# Point mutants of a minibinder against a DUF982 domain-containing protein

The target was a DUF982 domain-containing protein from Alphaproteobacteria.

Target sequence: MLKNALRPRDTGAATEKQLALQFLLDAWEEAAYEGVDRDCIATAAIFAALSELISTYGEEPVAVMCQRLPERVRGGEFSLISTRQ

Starting binder sequence: SSEEVAALALLKAATRDLMGKILKKAQASPDVSEEQKKKAKESYDRIMKTMEKFYAKAVKKSEEEKS

The predicted pose of the binder on its target:
């Protein structure tokens, strides 16, 4: 009863990213459903992402990466379309 | 300040809850290798260690502000 037919090629980078996103979204929805404040969930996610990026690249490269975030935010890159005006 | 420490305590709890759920889901998945499960646990531990360090710094600063 050995499962040797599965090859690493079937689990490419796109599949790995899809699986990671699924875990993140499921955990996020569960936390919110249990009553964790959504702003706290979002802040926790940012903290975890920065912590892991800094562990990989160091503080300065991550700070440089973050320098462009304000203009990307103001440019609407992370916004859904809004018709509230 | 003591308000900042309270807010960071809530953030620490939310971080542990969210990252813990992600870890639990990865550990239960048949699509995640044992090596990836081990790396997920290591990431969880690193994130929580960093949060504890950040919280401890905030407590220390709050104590200095009262002097």
């Amino acid at each position: 009863m050995l499962k040797n037919a599965l090859r690493p090629r079937d689990t490419g980078a796109a599949t790995e990213k899809q699986l990671a996103l699924q875990f993140l979204l499921d955990a996020w929805e569960e936390a919110a459903y249990e009553g964790v404040d959504r702003d706290c969930i979002a802040t926790a996610a940012i903290f975890a992402a920065l912590s892991e990026l800094i562990s990989t690249y160091g503080e300065e490269p991550v700070a440089v990466m973050c320098q462009r975030l304000p203009e990307r935010v103001r440019g609407g890159e992370f916004s859904l379309i809004s018709t509230r005006q | 300040s003591s308000e900042e420490v309270a807010a960071l305590a809530l953030l620490k709890a939310a971080t542990r809850d969210l990252m813990g759920k992600i870890l639990k889901k990865a550990q239960a998945s048949p699509d995640v290798s044992e090596e990836q499960k081990k790396k997920a646990k290591e990431s969880y531990d690193r994130i929580m260690k960093t949060m504890e360090k950040f919280y401890a710094k905030a407590v220390k600063k709050s104590e200095e502000e009262k002097s």

All structures and binding outcomes described here were predicted by computation, and none was measured experimentally.

## 1. L18I

L18I, in the binder's first helix, had a negative predicted effect relative to the starting design. Neither binder could be placed reliably on the target, so contacts offered no explanation. Isoleucine is the same size as leucine but branches next to the backbone, a shape that may have suited this helical position less well.

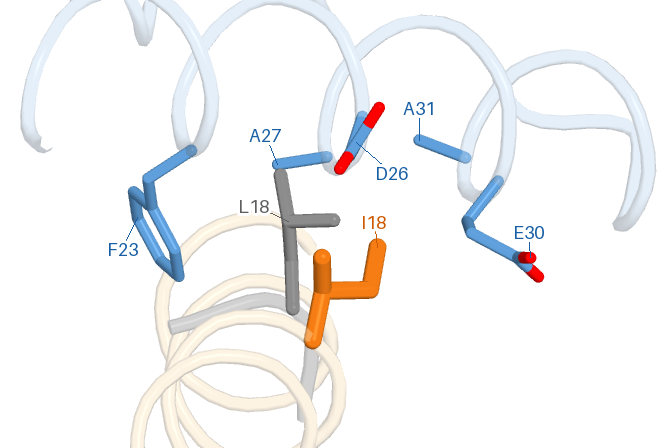
L18I near target F23, D26, A27, E30 and A31, with the old binder superimposed on the new pose, the old side chain in gray, the new one in orange and target residues in blue. The close-ups each come from a single predicted structure, whose polar contacts are dashed; the text goes by what most predictions agree on, which may be fewer bonds.

## 2. L18V

For L18V, the predicted effect was also negative, and the starting design was retained. The placement of the binder remained uncertain. Valine branches as isoleucine does and is smaller, so the two results suggested that hydrophobicity alone was not enough at binder position 18.

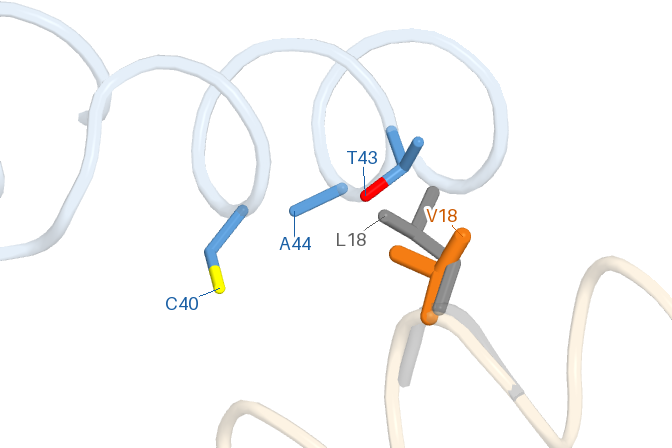
L18V near target C40, T43 and A44, with the old binder superimposed on the new pose.

## 3. D17I

D17I, also in the first helix, had a positive predicted effect, and the mutant became the best design so far. Whereas the starting design had no dependable binding mode, the mutant docked with I17 against target A31, in a helix, and V36, in a loop. These nonpolar side chains suit isoleucine better than aspartate, whose charge is costly to bury. Removing a negative charge near target E34 may also have helped.

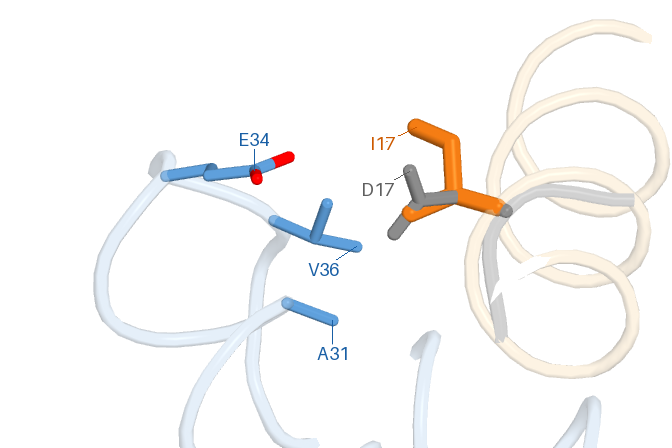
D17I with target A31, E34 and V36.

## 4. I47M

Adding I47M to the D17I design produced a strongly negative predicted effect. Binder I47, in the second helix, had rested against target A48 and E52, but the mutant had no well-defined position on the target. Methionine is longer and more flexible than isoleucine and may have fitted poorly against the target helix. I47 was kept.

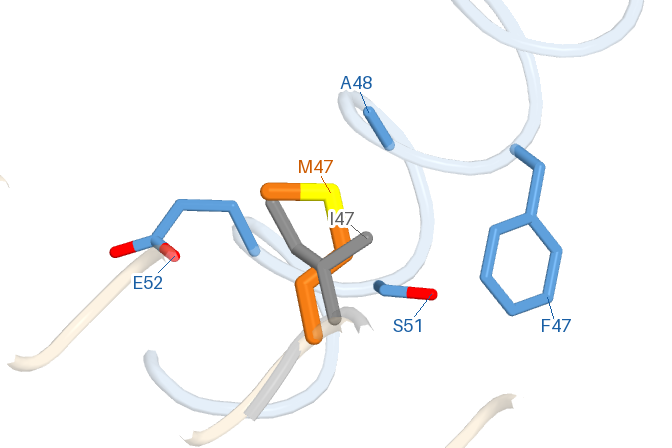
I47M with target F47, A48, S51 and E52.

## 5. V32A

V32A shortened a side chain in the loop between the binder's helices, and its predicted effect on the D17I design was strongly negative. V32 had made no consistent contact with the target, so no lost contact explained why docking became uncertain. The valine may have helped to hold the loop in shape.

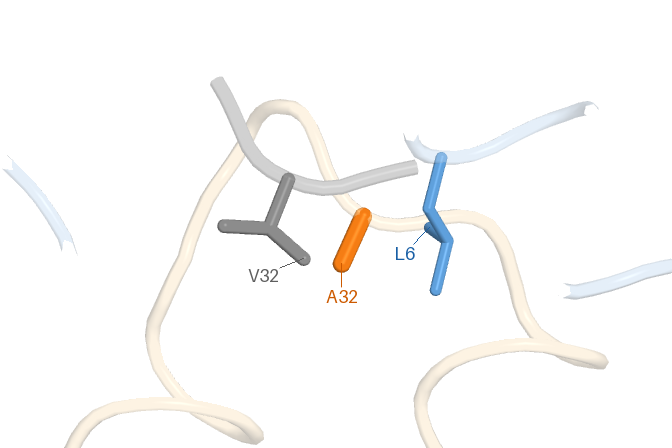
V32A with target L6.

## 6. L18S

The predicted effect of L18S was strongly negative. In the best design so far, L18 reached from the first helix into a hydrophobic patch formed by target A27, W28, I41 and A45. With serine, the complex could no longer be modelled with confidence. A small polar side chain would probably leave this patch unfilled. Together with the isoleucine and valine mutants of the starting design, this pointed to a preference for both the shape and the nonpolar bulk of leucine.

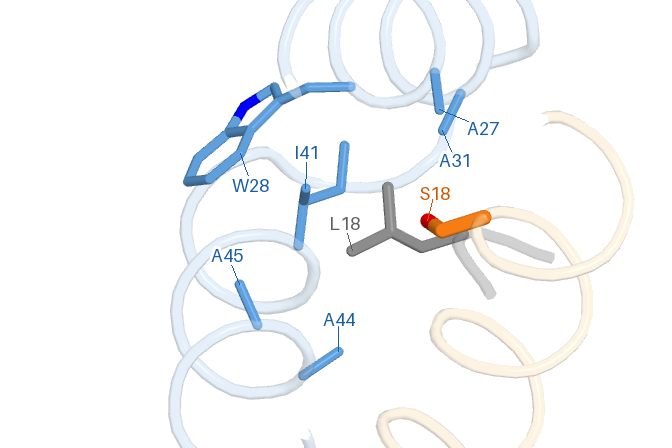
L18S with target A27, W28, A31, I41, A44 and A45, the mutant superimposed on the earlier design's pose.

## 7. D31P

D31P, in the binder's loop, had a large negative predicted effect relative to the D17I design. D31 had lacked a regular partner on the target, and the mutant could not be placed reliably, so the contacts left the result unexplained. Proline restricts the backbone and removes an amide hydrogen, either of which might have distorted the loop.

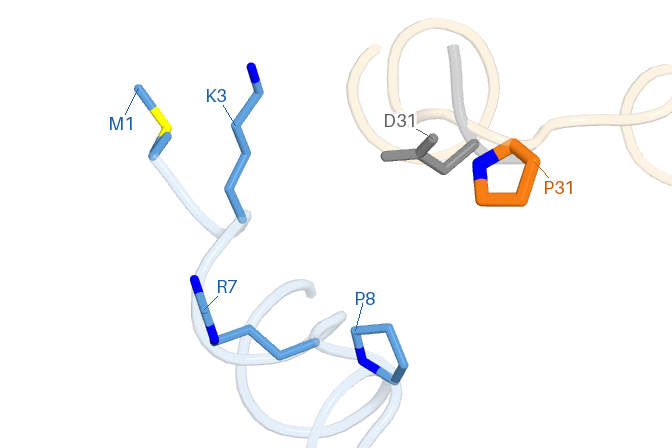
D31P with target M1, K3, R7 and P8.

## 8. K21A

With K21A in the first helix, the predicted effect was strongly negative, and the lysine was retained. Binder K21 had lain against target A27 and E30 and formed salt bridges with target E30 and E34. Alanine has neither the reach nor the charge for these interactions, and their loss was a plausible reason why the mutant had no clear binding mode.

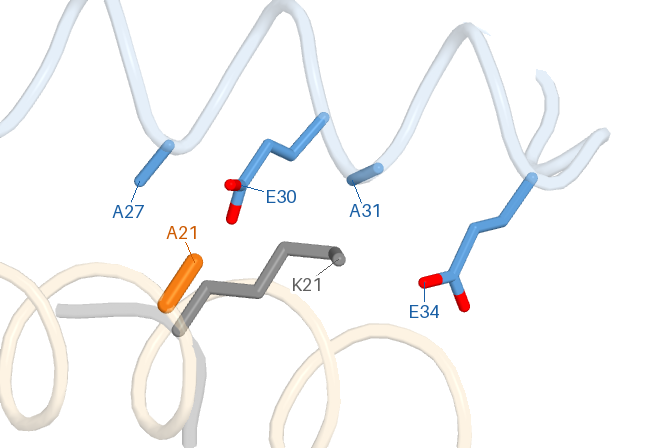
K21A with target A27, E30, A31 and E34.

## 9. S29N

The loop mutation S29N gave a strongly negative predicted effect. Binder S29 had no persistent target contact in the D17I design, and the mutant's placement was uncertain, so the cause was not evident from contacts. Asparagine is larger than serine and may have crowded the start of the loop or altered its hydrogen bonding.

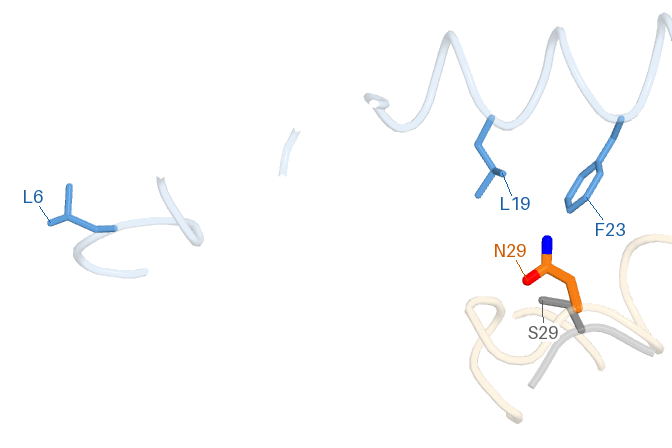
S29N with target L6, L19 and F23.

## 10. L11F

L11F placed an aromatic ring in the first helix, with a negative predicted effect relative to the D17I design. Binder L11 had sat against target T43 and A44, whereas no dependable contacts could be assigned to F11. Both side chains are hydrophobic, so the likelier difficulty was fitting a larger, rigid ring against this part of the target helix.

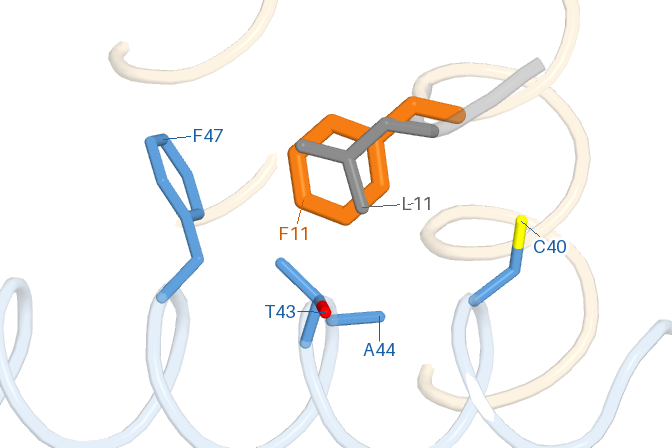
L11F with target C40, T43, A44 and F47.

## 11. R46N

For R46N, in the second helix, the predicted effect was large and negative. Binder R46 had formed a salt bridge with target E52 and a hydrogen bond with target S55. Asparagine can form hydrogen bonds, but it is uncharged and was probably too short to replace these links. The mutant did not dock convincingly, and R46 was kept.

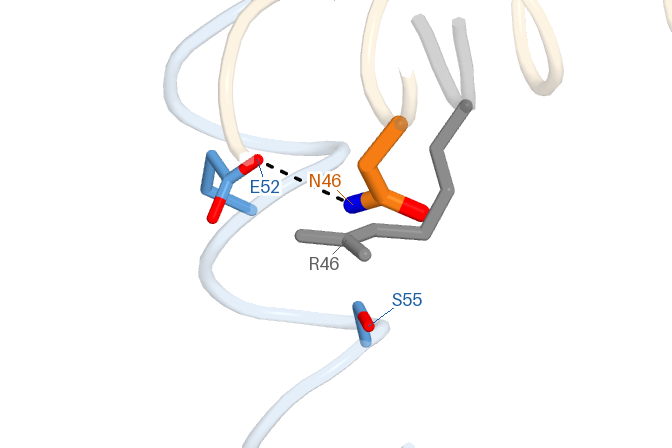
R46N with target E52 and S55.

## 12. S43R

S43R, one turn earlier in the same helix, had a strongly negative predicted effect. Binder S43 had been hydrogen-bonded to target E52, and with arginine in its place the arrangement of the complex became uncertain. A positive charge might seem to suit the glutamate, but binder R46 already paired with it. A second arginine may have crowded the site or repelled the first. The serine was retained.

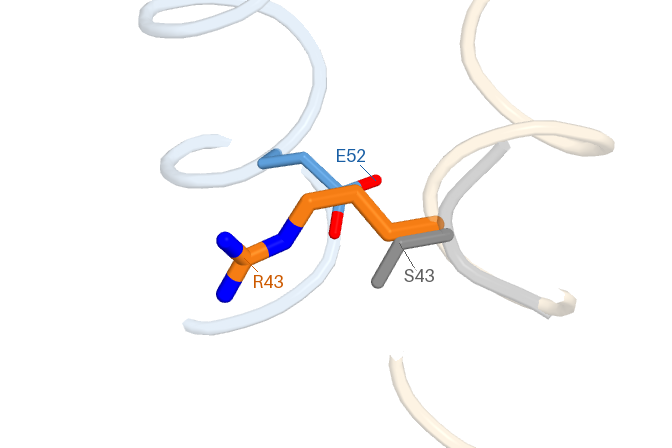
S43R with target E52, the mutant superimposed on the earlier design's pose.

## 13. T50I

The predicted effect of T50I on the D17I design was negative. Binder T50, in the second helix, had contacted the ring of target F47, while the mutant could not be positioned with confidence. Isoleucine offers more nonpolar surface, but it also adds bulk and removes a hydroxyl group, which may have mattered beside the polar target residue S51.

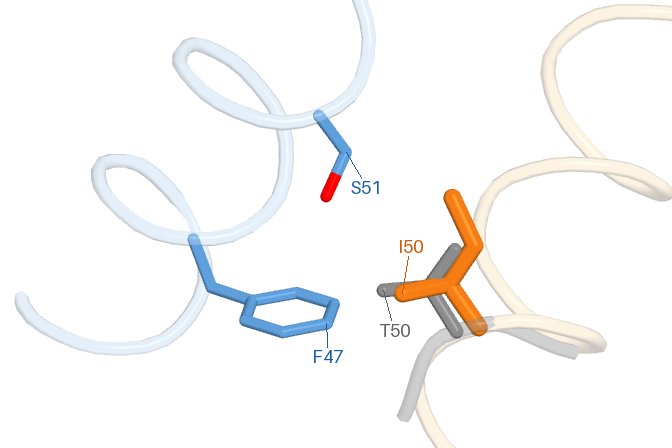
T50I with target F47 and S51.

## 14. T15N

T15N, in the first helix, led to a strongly negative predicted effect, leaving D17I as the best design so far. Binder T15 had only grazed target A44, too slight a contact to explain by itself the loss of a defined binding mode. Asparagine may have been unfavorable because its polar amide would lie close to a nonpolar surface.

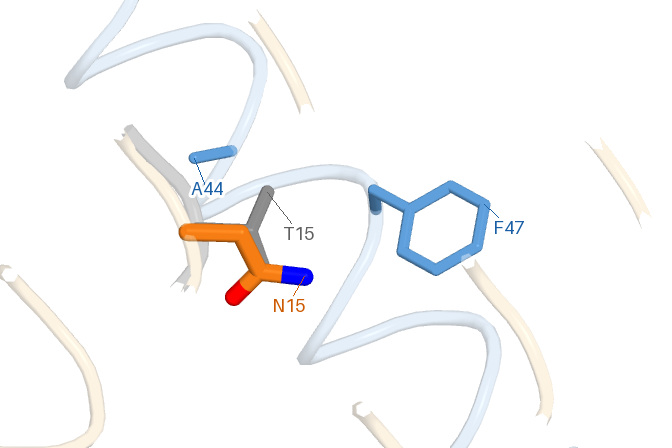
T15N with target A44 and F47, the mutant superimposed on the earlier design's pose.

## 15. D31E

D31E lengthened an acidic side chain in the loop, and the predicted effect was positive. Binder D31 had made no consistent target contact, but E31 lay against target L19. Elsewhere, binder I22 gained a contact with target F23, while binder I17 lost its contact with target A31.

The extra methylene group of glutamate may have let it reach the leucine without constraining the backbone as proline would. Because the charge was unchanged, the benefit more likely came from reach or loop geometry. D17I+D31E became the best design so far.

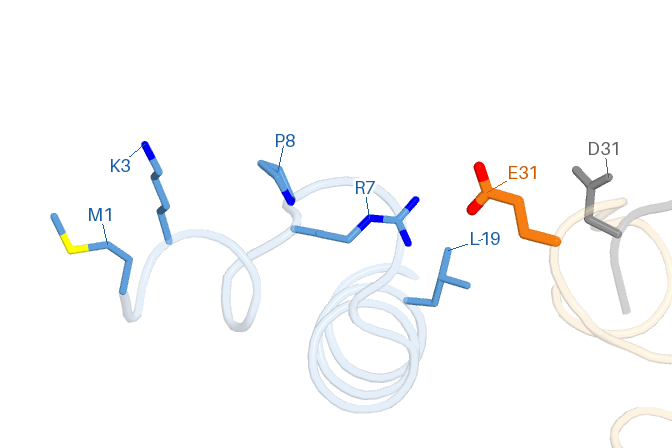
D31E with target M1, K3, R7, P8 and L19.

## 16. L10K

Introducing L10K into the first helix of D17I+D31E had a positive predicted effect, and the mutation was carried forward. Neither the leucine nor the lysine was in regular contact with the target, so direct contacts did not account for the result. Lysine may have been better suited to a position that probably faced solvent. Binder I17 also regained its contact with target A31, possibly through a small shift of the helix.

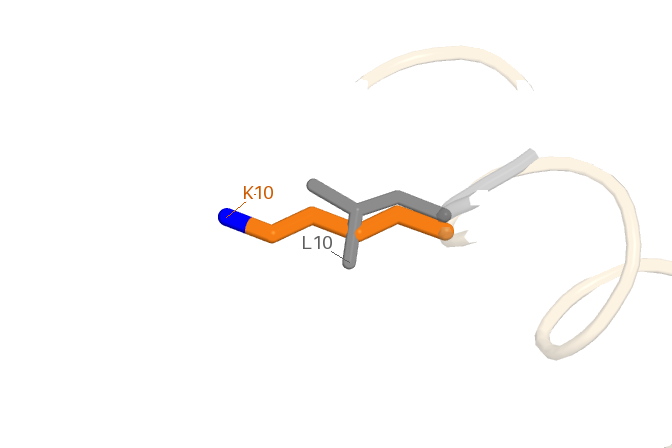
L10K, with no target residue close enough to be drawn.

## 17. S33Y

S33Y, in the loop, had a strongly negative predicted effect relative to L10K+D17I+D31E and was not retained. Binder S33 had no lasting contact with the target, and the mutant's placement was unreliable, so contacts gave no reason for the decline. A bulky aromatic ring may have disturbed the connection between the binder's helices.

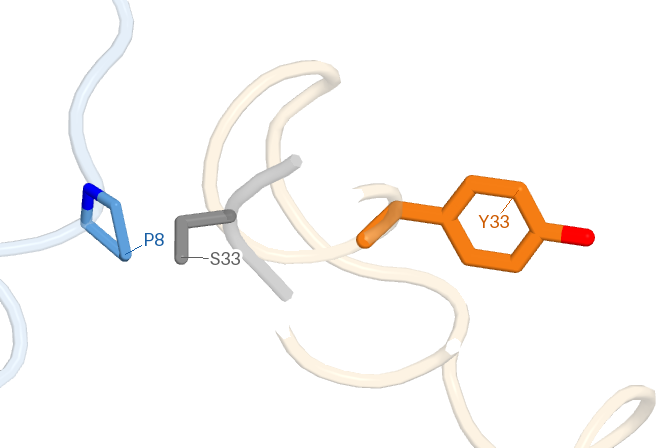
S33Y with target P8, the mutant superimposed on the earlier design's pose.

## Final design

The best design overall was L10K+D17I+D31E. Relative to the starting design, the combined predicted effect was strongly positive, and the interface was modelled with confidence.

Final binder sequence: SSEEVAALAKLKAATRILMGKILKKAQASPEVSEEQKKKAKESYDRIMKTMEKFYAKAVKKSEEEKS

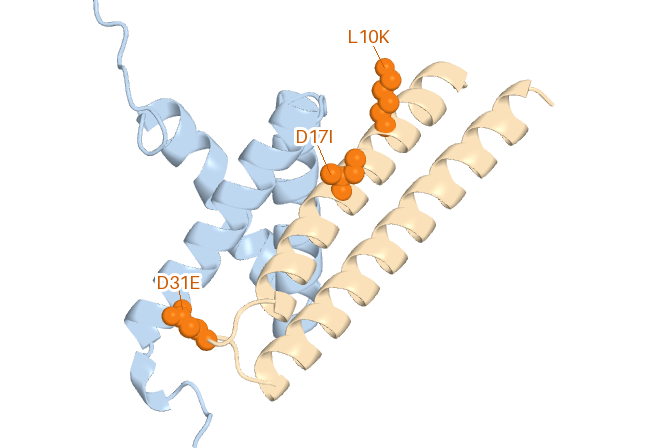
The final complex, with the target in pale blue, the binder in pale orange and the side chains that differ from the starting design as orange spheres.

## What the predictions favored against this target

The predictions favored a nonpolar face on the binder's first helix. At its center, L18 covered target A27, W28, I41 and A45, and isoleucine in place of aspartate at position 17 extended the face to target A31 and V36. Binder L11 met target T43 and A44. Binder A14, M19, I22 and A26 added further nonpolar contacts, although they were not varied. Along the acidic edge of this surface, long positive side chains supplied salt bridges: binder K21 with target E30 and E34, and the untested binder K25 with target E30.

On the second helix, the favored pattern combined close nonpolar contact with polar groups of suitable length. In the final model, binder I47, T50 and M51 gathered around target F47, and the T50 hydroxyl could account for a hydrogen bond with target S51. Target E52 was engaged by a small serine at binder position 43 and an arginine at 46, which also reached target S55.

In the binder's loop, the predictions favored glutamate at 31, against target L19, together with the original S29, V32 and S33. Binder S29 and V32 both contacted target F23 in the final model, although neither had shown a consistent contact when it was mutated. Away from the interface, lysine was preferred to leucine at binder position 10.

The binder changes to avoid, according to the predictions, were small or beta-branched residues at 18, loss of the long positive side chain at 21 or 46, added bulk at 11, 43 or 50, methionine at 47 and asparagine at 15. The loop called for similar care: S29N, D31P, V32A and S33Y all had strongly negative predicted effects, so a lack of target contacts did not mean that a position was free to change.